# Mutating a minibinder against a peptidase M60 domain-containing protein

The binder covered a mostly helical surface of a peptidase M60 domain-containing protein from Clupeocephala, where aromatic and aliphatic side chains lie among charged ones. The 93-residue minibinder met it with helices 3 and 4 and the loop between them. All structures and outcomes here were computed with a structural model, so they are plausible predictions that no measurement has confirmed.

Target sequence: MWVALETYMQLQEQFGWDAFKKVFAAYHTMQNVPNDNKGKMNLYAETFSLAVNRNLAPFFKAWGWPIEPATEEKLSNMSVWSDHPMAQYD

Starting binder: SLRRRIFRREMEELKRIVRESGISEATKKDFLDRLDSIIRRVAKTSDKNFKAKVGQLLEQFLFAMQDAIGGNKVSVDLGVELTAQIVKIYSNA

Computed backbone of the complex, before any changes:
Amino acid sequence: MWVALETYMQLQEQFGWDAFKKVFAAYHTMQNVPNDNKGKMNLYAETFSLAVNRNLAPFFKAWGWPIEPATEEKLSNMSVWSDHPMAQYD
Amino acid sequence: SLRRRIFRREMEELKRIVRESGISEATKKDFLDRLDSIIRRVAKTSDKNFKAKVGQLLEQFLFAMQDAIGGNKVSVDLGVELTAQIVKIYSNA
Repeated sequence: MWVALETYMQLQEQFGWDAFKKVFAAYHTMQNVPNDNKGKMNLYAETFSLAVNRNLAPFFKAWGWPIEPATEEKLSNMSVWSDHPMAQYD
Repeated sequence: SLRRRIFRREMEELKRIVRESGISEATKKDFLDRLDSIIRRVAKTSDKNFKAKVGQLLEQFLFAMQDAIGGNKVSVDLGVELTAQIVKIYSNA
């Protein structure tokens, strides 16, 4: 997995530790976590987005995460986090 | 160097959190072995590559910890505590 810990630092700064607690609680109830890195990254992006009720796909894509169209569709009804820390590097 | 002494001290704190937790002895052994391996590998890494190597190896540990949450080996609260220390170590590296 090539995820930079800075991704996690930016999420914590914006959404707080309560968001991480919600994400871990969701993971704790899951039965079929993907075995591959792309699957794990898409699940994490989805799960974190649902935990904070915000579409974080652009943020994760800016960090180079391989976000799939199916994941983007699942998140499409939530407000996009468009001013995320990585937006300044477009 | 000062940054390496801070790293070692913070890694020993991460190990302490694991040792003092209520998780199974098998999971403690697995996590402590992983953390000891990280300490050894970072000690062999050049100063130029230090932060990148710390980030890479702690990322691998973070994913192992997340898998353990999904397997009910690690509680949600412990997961948050471990993540907080991991982020601290990387931010100071």

Each mutant was made from the best design so far, called the template, and compared with it. Mutations always refer to the binder.

## I69N

I69N left the modelled interface about as good as before. In helix 3, isoleucine had rested against the target's Phe24, Tyr27 and His28. Asparagine lost Tyr27 but hydrogen-bonded to His28 and the Phe24 backbone, perhaps an even trade. It was not kept.

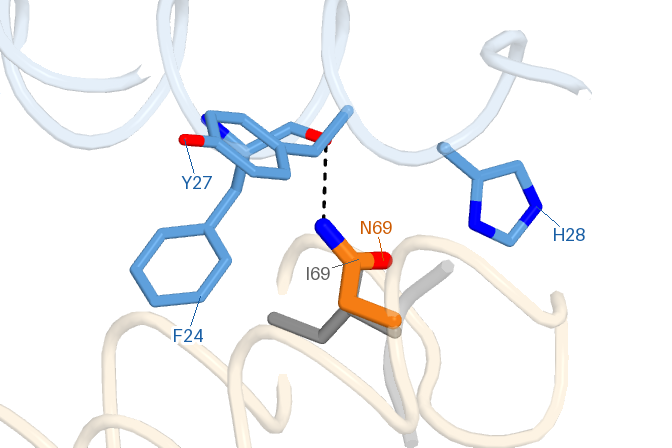
I69N, with the old side chain in gray, the new one in orange, and target Phe24, Tyr27 and His28 in blue. These views use one predicted model apiece and draw its polar contacts as dashes; the text goes by what most predictions agree on, which may be fewer bonds.

## Y90N

By the score, Y90N was level with the template and was set aside. The helix 4 tyrosine had covered target Leu5, Glu6 and Met9, whereas asparagine reached only Leu5. The ring's wider coverage apparently added little.

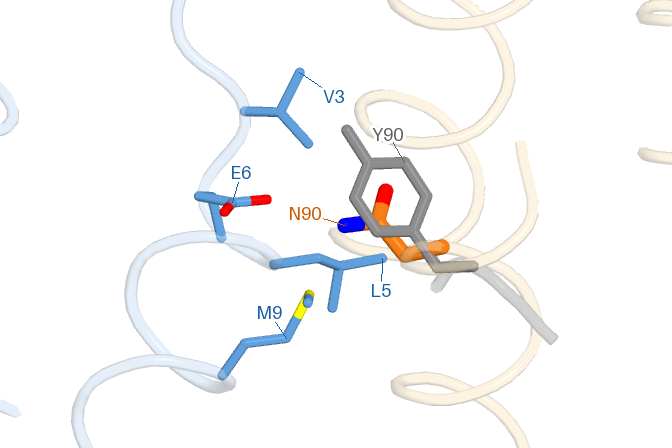
Y90N beside target Leu5, Glu6 and Met9.

## D77E and A84L

With D77E and A84L together, the modelled interface deteriorated, and both were dropped. In binder helix 4, Asp77 had grazed target Lys21, and Ala84 had sat against target Trp17. The mutant could not be placed reliably on the target, so its contacts offered no explanation, and neither mutation could be blamed alone.

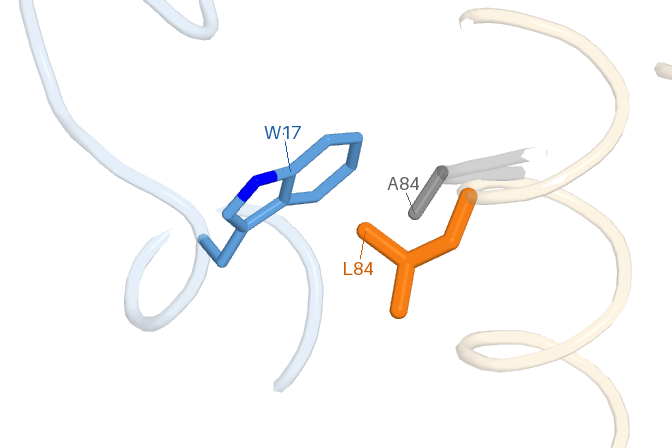
A84L beside target Trp17.

## G55H

G55H was inferior by the score and was discarded. The helix 3 glycine had only brushed target Leu5. A histidine ring may have lacked room there, but the mutant's position on the target was too uncertain to show this.

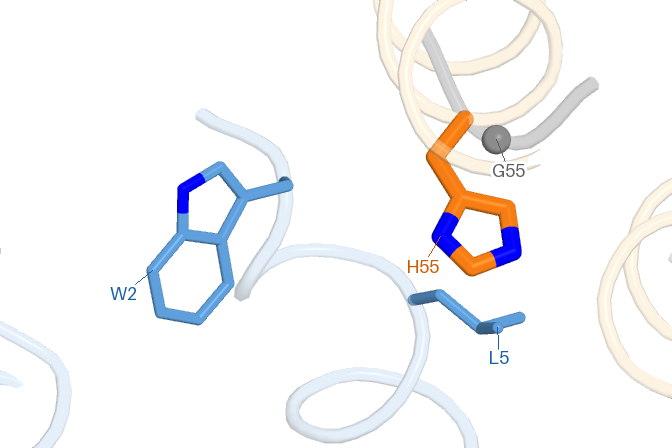
G55H near target Trp2 and Leu5.

## L62I

L62I made no appreciable difference to the score. Both isomers leaned on target Tyr8 from helix 3. Nearby, binder Phe63 picked up target Lys40, and binder Gln66 exchanged target Phe24 for Tyr27, with no evident net benefit. The template kept leucine.

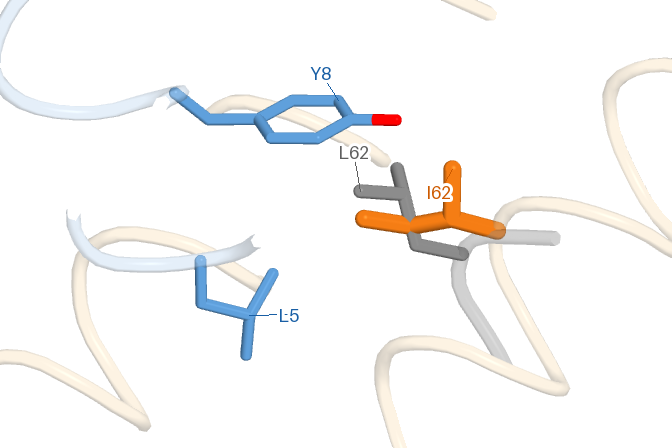
L62I with target Leu5 and Tyr8.

## V87F

The modelled interface improved greatly with V87F. From helix 4, valine had scarcely reached target Met9 and Trp17, while phenylalanine nestled among Tyr8, Met9, Gln12, Trp17 and Phe20. The ring probably filled a largely hydrophobic pocket that valine left open. That appeared to outweigh the contacts lost between binder Gln66 and target Phe24, and between binder Ile69 and target Tyr27. This mutant became the template.

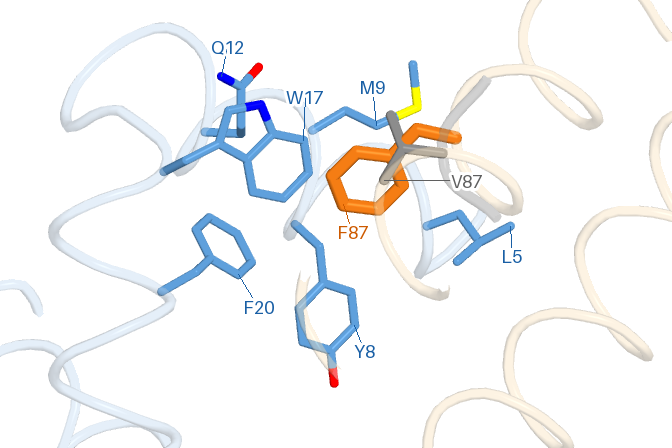
V87F among target Tyr8, Met9, Gln12, Trp17 and Phe20.

## D67L

D67L proved inferior to the new template by the score. The helix 3 aspartate had formed a salt bridge with target Lys40. Leucine still touched the lysine but could not balance its charge, the likely cause of the decline, although binder Met65 also lost contact with target Phe24. Aspartate stayed.

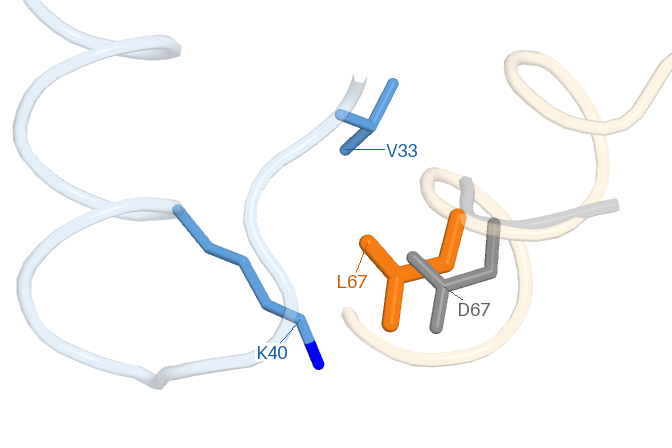
D67L near target Val33 and Lys40.

## N72Q

The modelled interface held steady under N72Q, which was not adopted. The loop asparagine had touched and hydrogen-bonded to target His28. The longer glutamine bonded to that residue's backbone, and binder Ile69 regained target Tyr27. Either amide seemed adequate here.

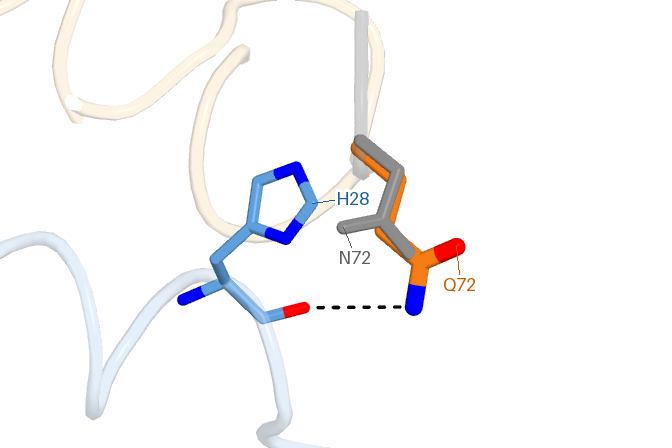
N72Q beside target His28.

## E59L and F63Q

The combination of E59L and F63Q was superior by the score, and both helix 3 mutations were carried forward. In the template, binder Glu59 had lain against target Ala4 and Leu5, whereas leucine contacted Val3, Ala4 and Tyr8. Binder position 63 made only glancing contact as either phenylalanine or glutamine. Replacing a charge with a hydrocarbon plausibly suited this nonpolar patch, but neither mutation was tested alone.

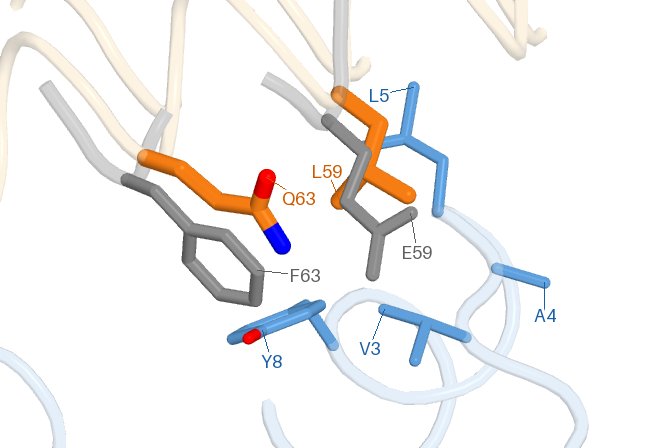
E59L and F63Q with target Val3, Ala4, Leu5 and Tyr8.

## I69W and I86Y

When I69W was paired with I86Y, the modelled interface deteriorated sharply. In helix 3, tryptophan kept target Phe24 and Tyr27 but swapped His28 for Tyr44. In helix 4, tyrosine nearly lost the contact that isoleucine had made with target Leu5. Binder Leu59 also parted from target Tyr8, though the backbone of binder Val74 gained a hydrogen bond to target His28. One or both rings may have been too bulky to let the helices settle. Neither was kept.

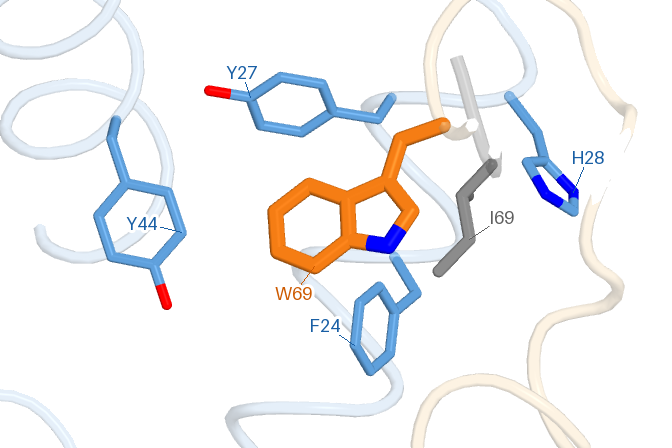
I69W among target Phe24, Tyr27, His28 and Tyr44.

## F87I

F87I came out inferior by the score, so phenylalanine remained. In this template the ring touched target Leu5, Tyr8, Met9, Gln12, Trp17 and Phe20, of which isoleucine retained only Met9 and Trp17. Like the original valine, this branched side chain seemed too small for the pocket.

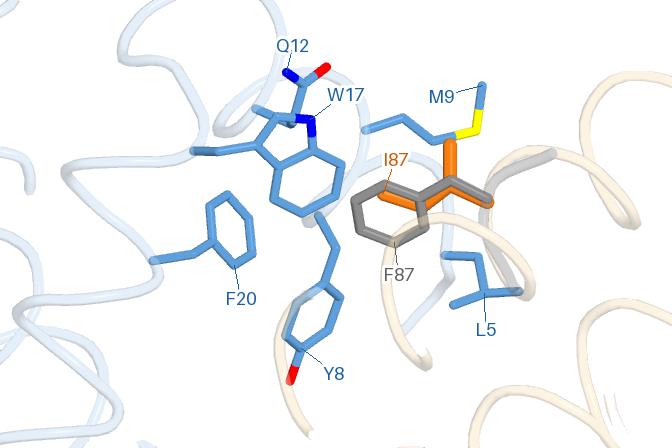
F87I among target Leu5, Tyr8, Met9, Gln12, Trp17 and Phe20.

## V80I and A84I

Together, V80I and A84I roughly tied with the template by the score and were not retained. On helix 4, Ile80 added target Phe20 to valine's contacts with Trp17, Lys21 and Phe24, while Ile84 touched target Trp17 as alanine had. Binder Gln66 also gained target Tyr27. The extra bulk apparently fitted without helping.

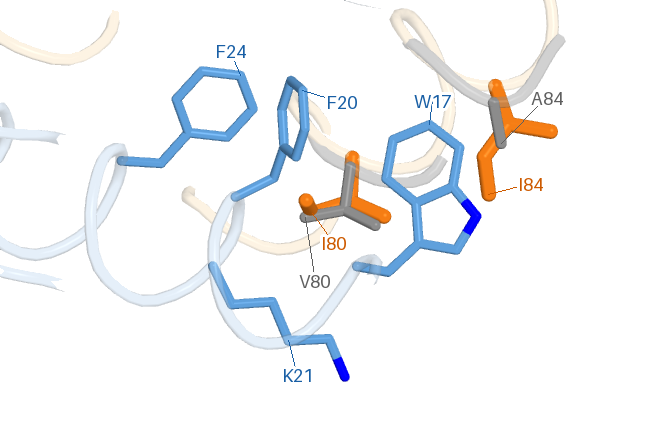
V80I and A84I facing target Trp17, Phe20, Lys21 and Phe24.

## G79L

With G79L, the modelled interface neither improved nor deteriorated noticeably. Leucine extended from helix 4 onto target Phe24, which glycine had hardly touched, and the binder's Val74 backbone bonded to target His28. Other binder residues already contacted Phe24, perhaps leaving little to gain. Glycine stayed.

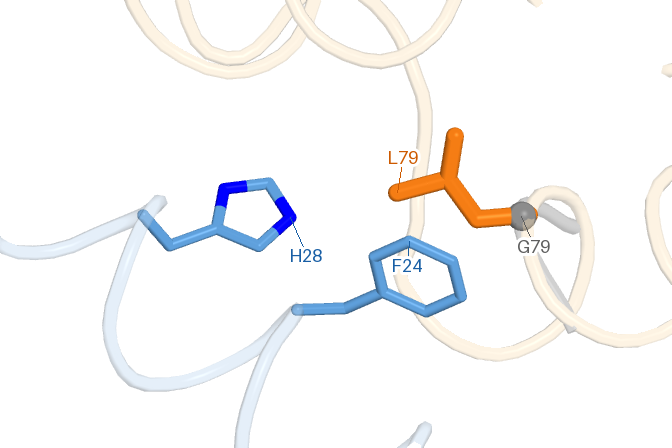
G79L near target Phe24 and His28.

## I69L and V80T

The mutant carrying I69L and V80T was on a par with the template by the score and did not replace it. Binder Leu69 kept target Phe24 and Tyr27, but both it and binder Val76 lost target His28. Binder Thr80 held target Trp17 and Lys21 but released Phe24. These lost contacts appeared dispensable, at least in this combination.

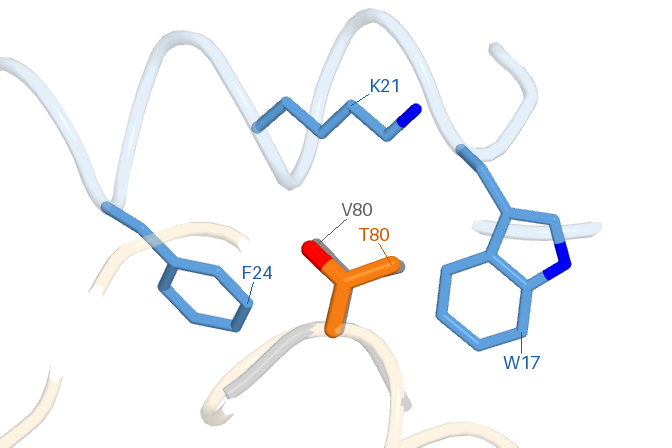
V80T facing target Trp17, Lys21 and Phe24.

## Y90H

The score was essentially unmoved by Y90H, and tyrosine was retained. Histidine still covered target Leu5, Glu6 and Met9 but lacked the template's hydrogen bond to Glu6, while binder Gln66 regained target Phe24. As with Y90N, the position looked tolerant.

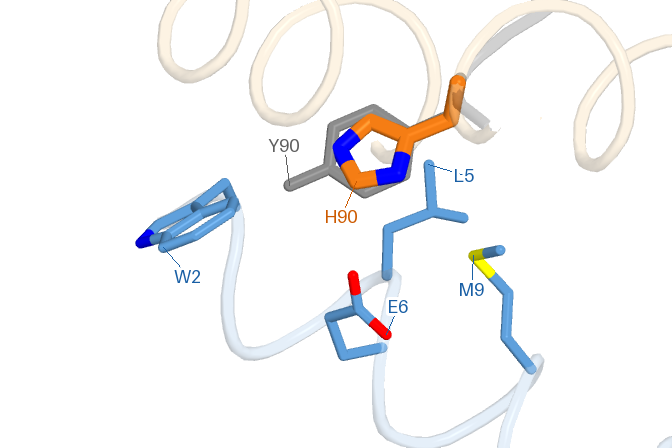
Y90H beside target Leu5, Glu6 and Met9.

## G70L

G70L improved the modelled interface and was kept. Glycine in helix 3 had only skimmed target Tyr27 and Met30, whereas leucine settled against Tyr27 and Val33. It probably buried additional nonpolar surface, and leucine generally favors a helix more than glycine does. Binder Asp67 also gained packing against target Lys40. Target His28 acquired a hydrogen bond to the binder's Val74 backbone while losing contact with binder Ile69 and Val76.

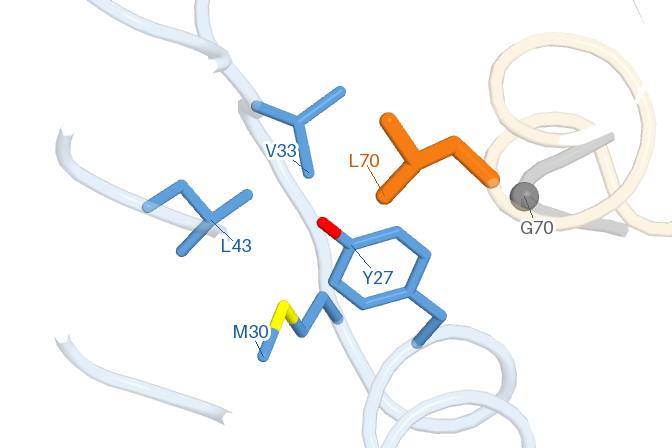
G70L with target Tyr27, Met30, Val33 and Leu43.

## The final design and what this target wants

The best design combined E59L, F63Q, G70L and V87F, and it was far superior to the start by the score.

Final binder: SLRRRIFRREMEELKRIVRESGISEATKKDFLDRLDSIIRRVAKTSDKNFKAKVGQLLLQFLQAMQDAILGNKVSVDLGVELTAQIFKIYSNA

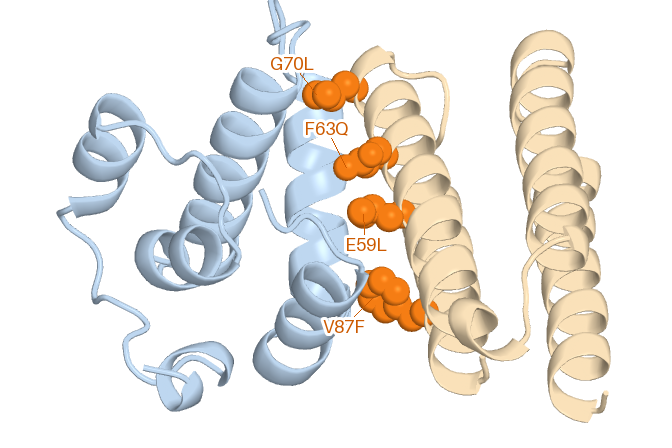
The final complex, with the target in pale blue, the binder in pale orange and the side chains that differ from the start as orange spheres.

Above all, the predictions favored phenylalanine at binder position 87, in the pocket lined by target Tyr8, Met9, Gln12, Trp17 and Phe20. Along binder helix 3, they favored leucine at 70 against target Tyr27 and Val33, and an acidic side chain at 67 opposite target Lys40. They also favored leucine at 59 over the target's nonpolar patch from Val3 to Tyr8, although it was tested only alongside glutamine at 63.

Binder Leu62, Ile69, Val76, Val80, Thr83, Ala84 and Ile86 supplied the surrounding packing with small to medium, mostly nonpolar side chains. Binder positions 72 and 90 accepted the other polar residues tried, and extra contacts did not always bring a benefit. The predictions argued against a smaller aliphatic residue at 87, losing the charge at 67 and histidine at 55, as well as pairing D77E with A84L or, especially, I69W with I86Y.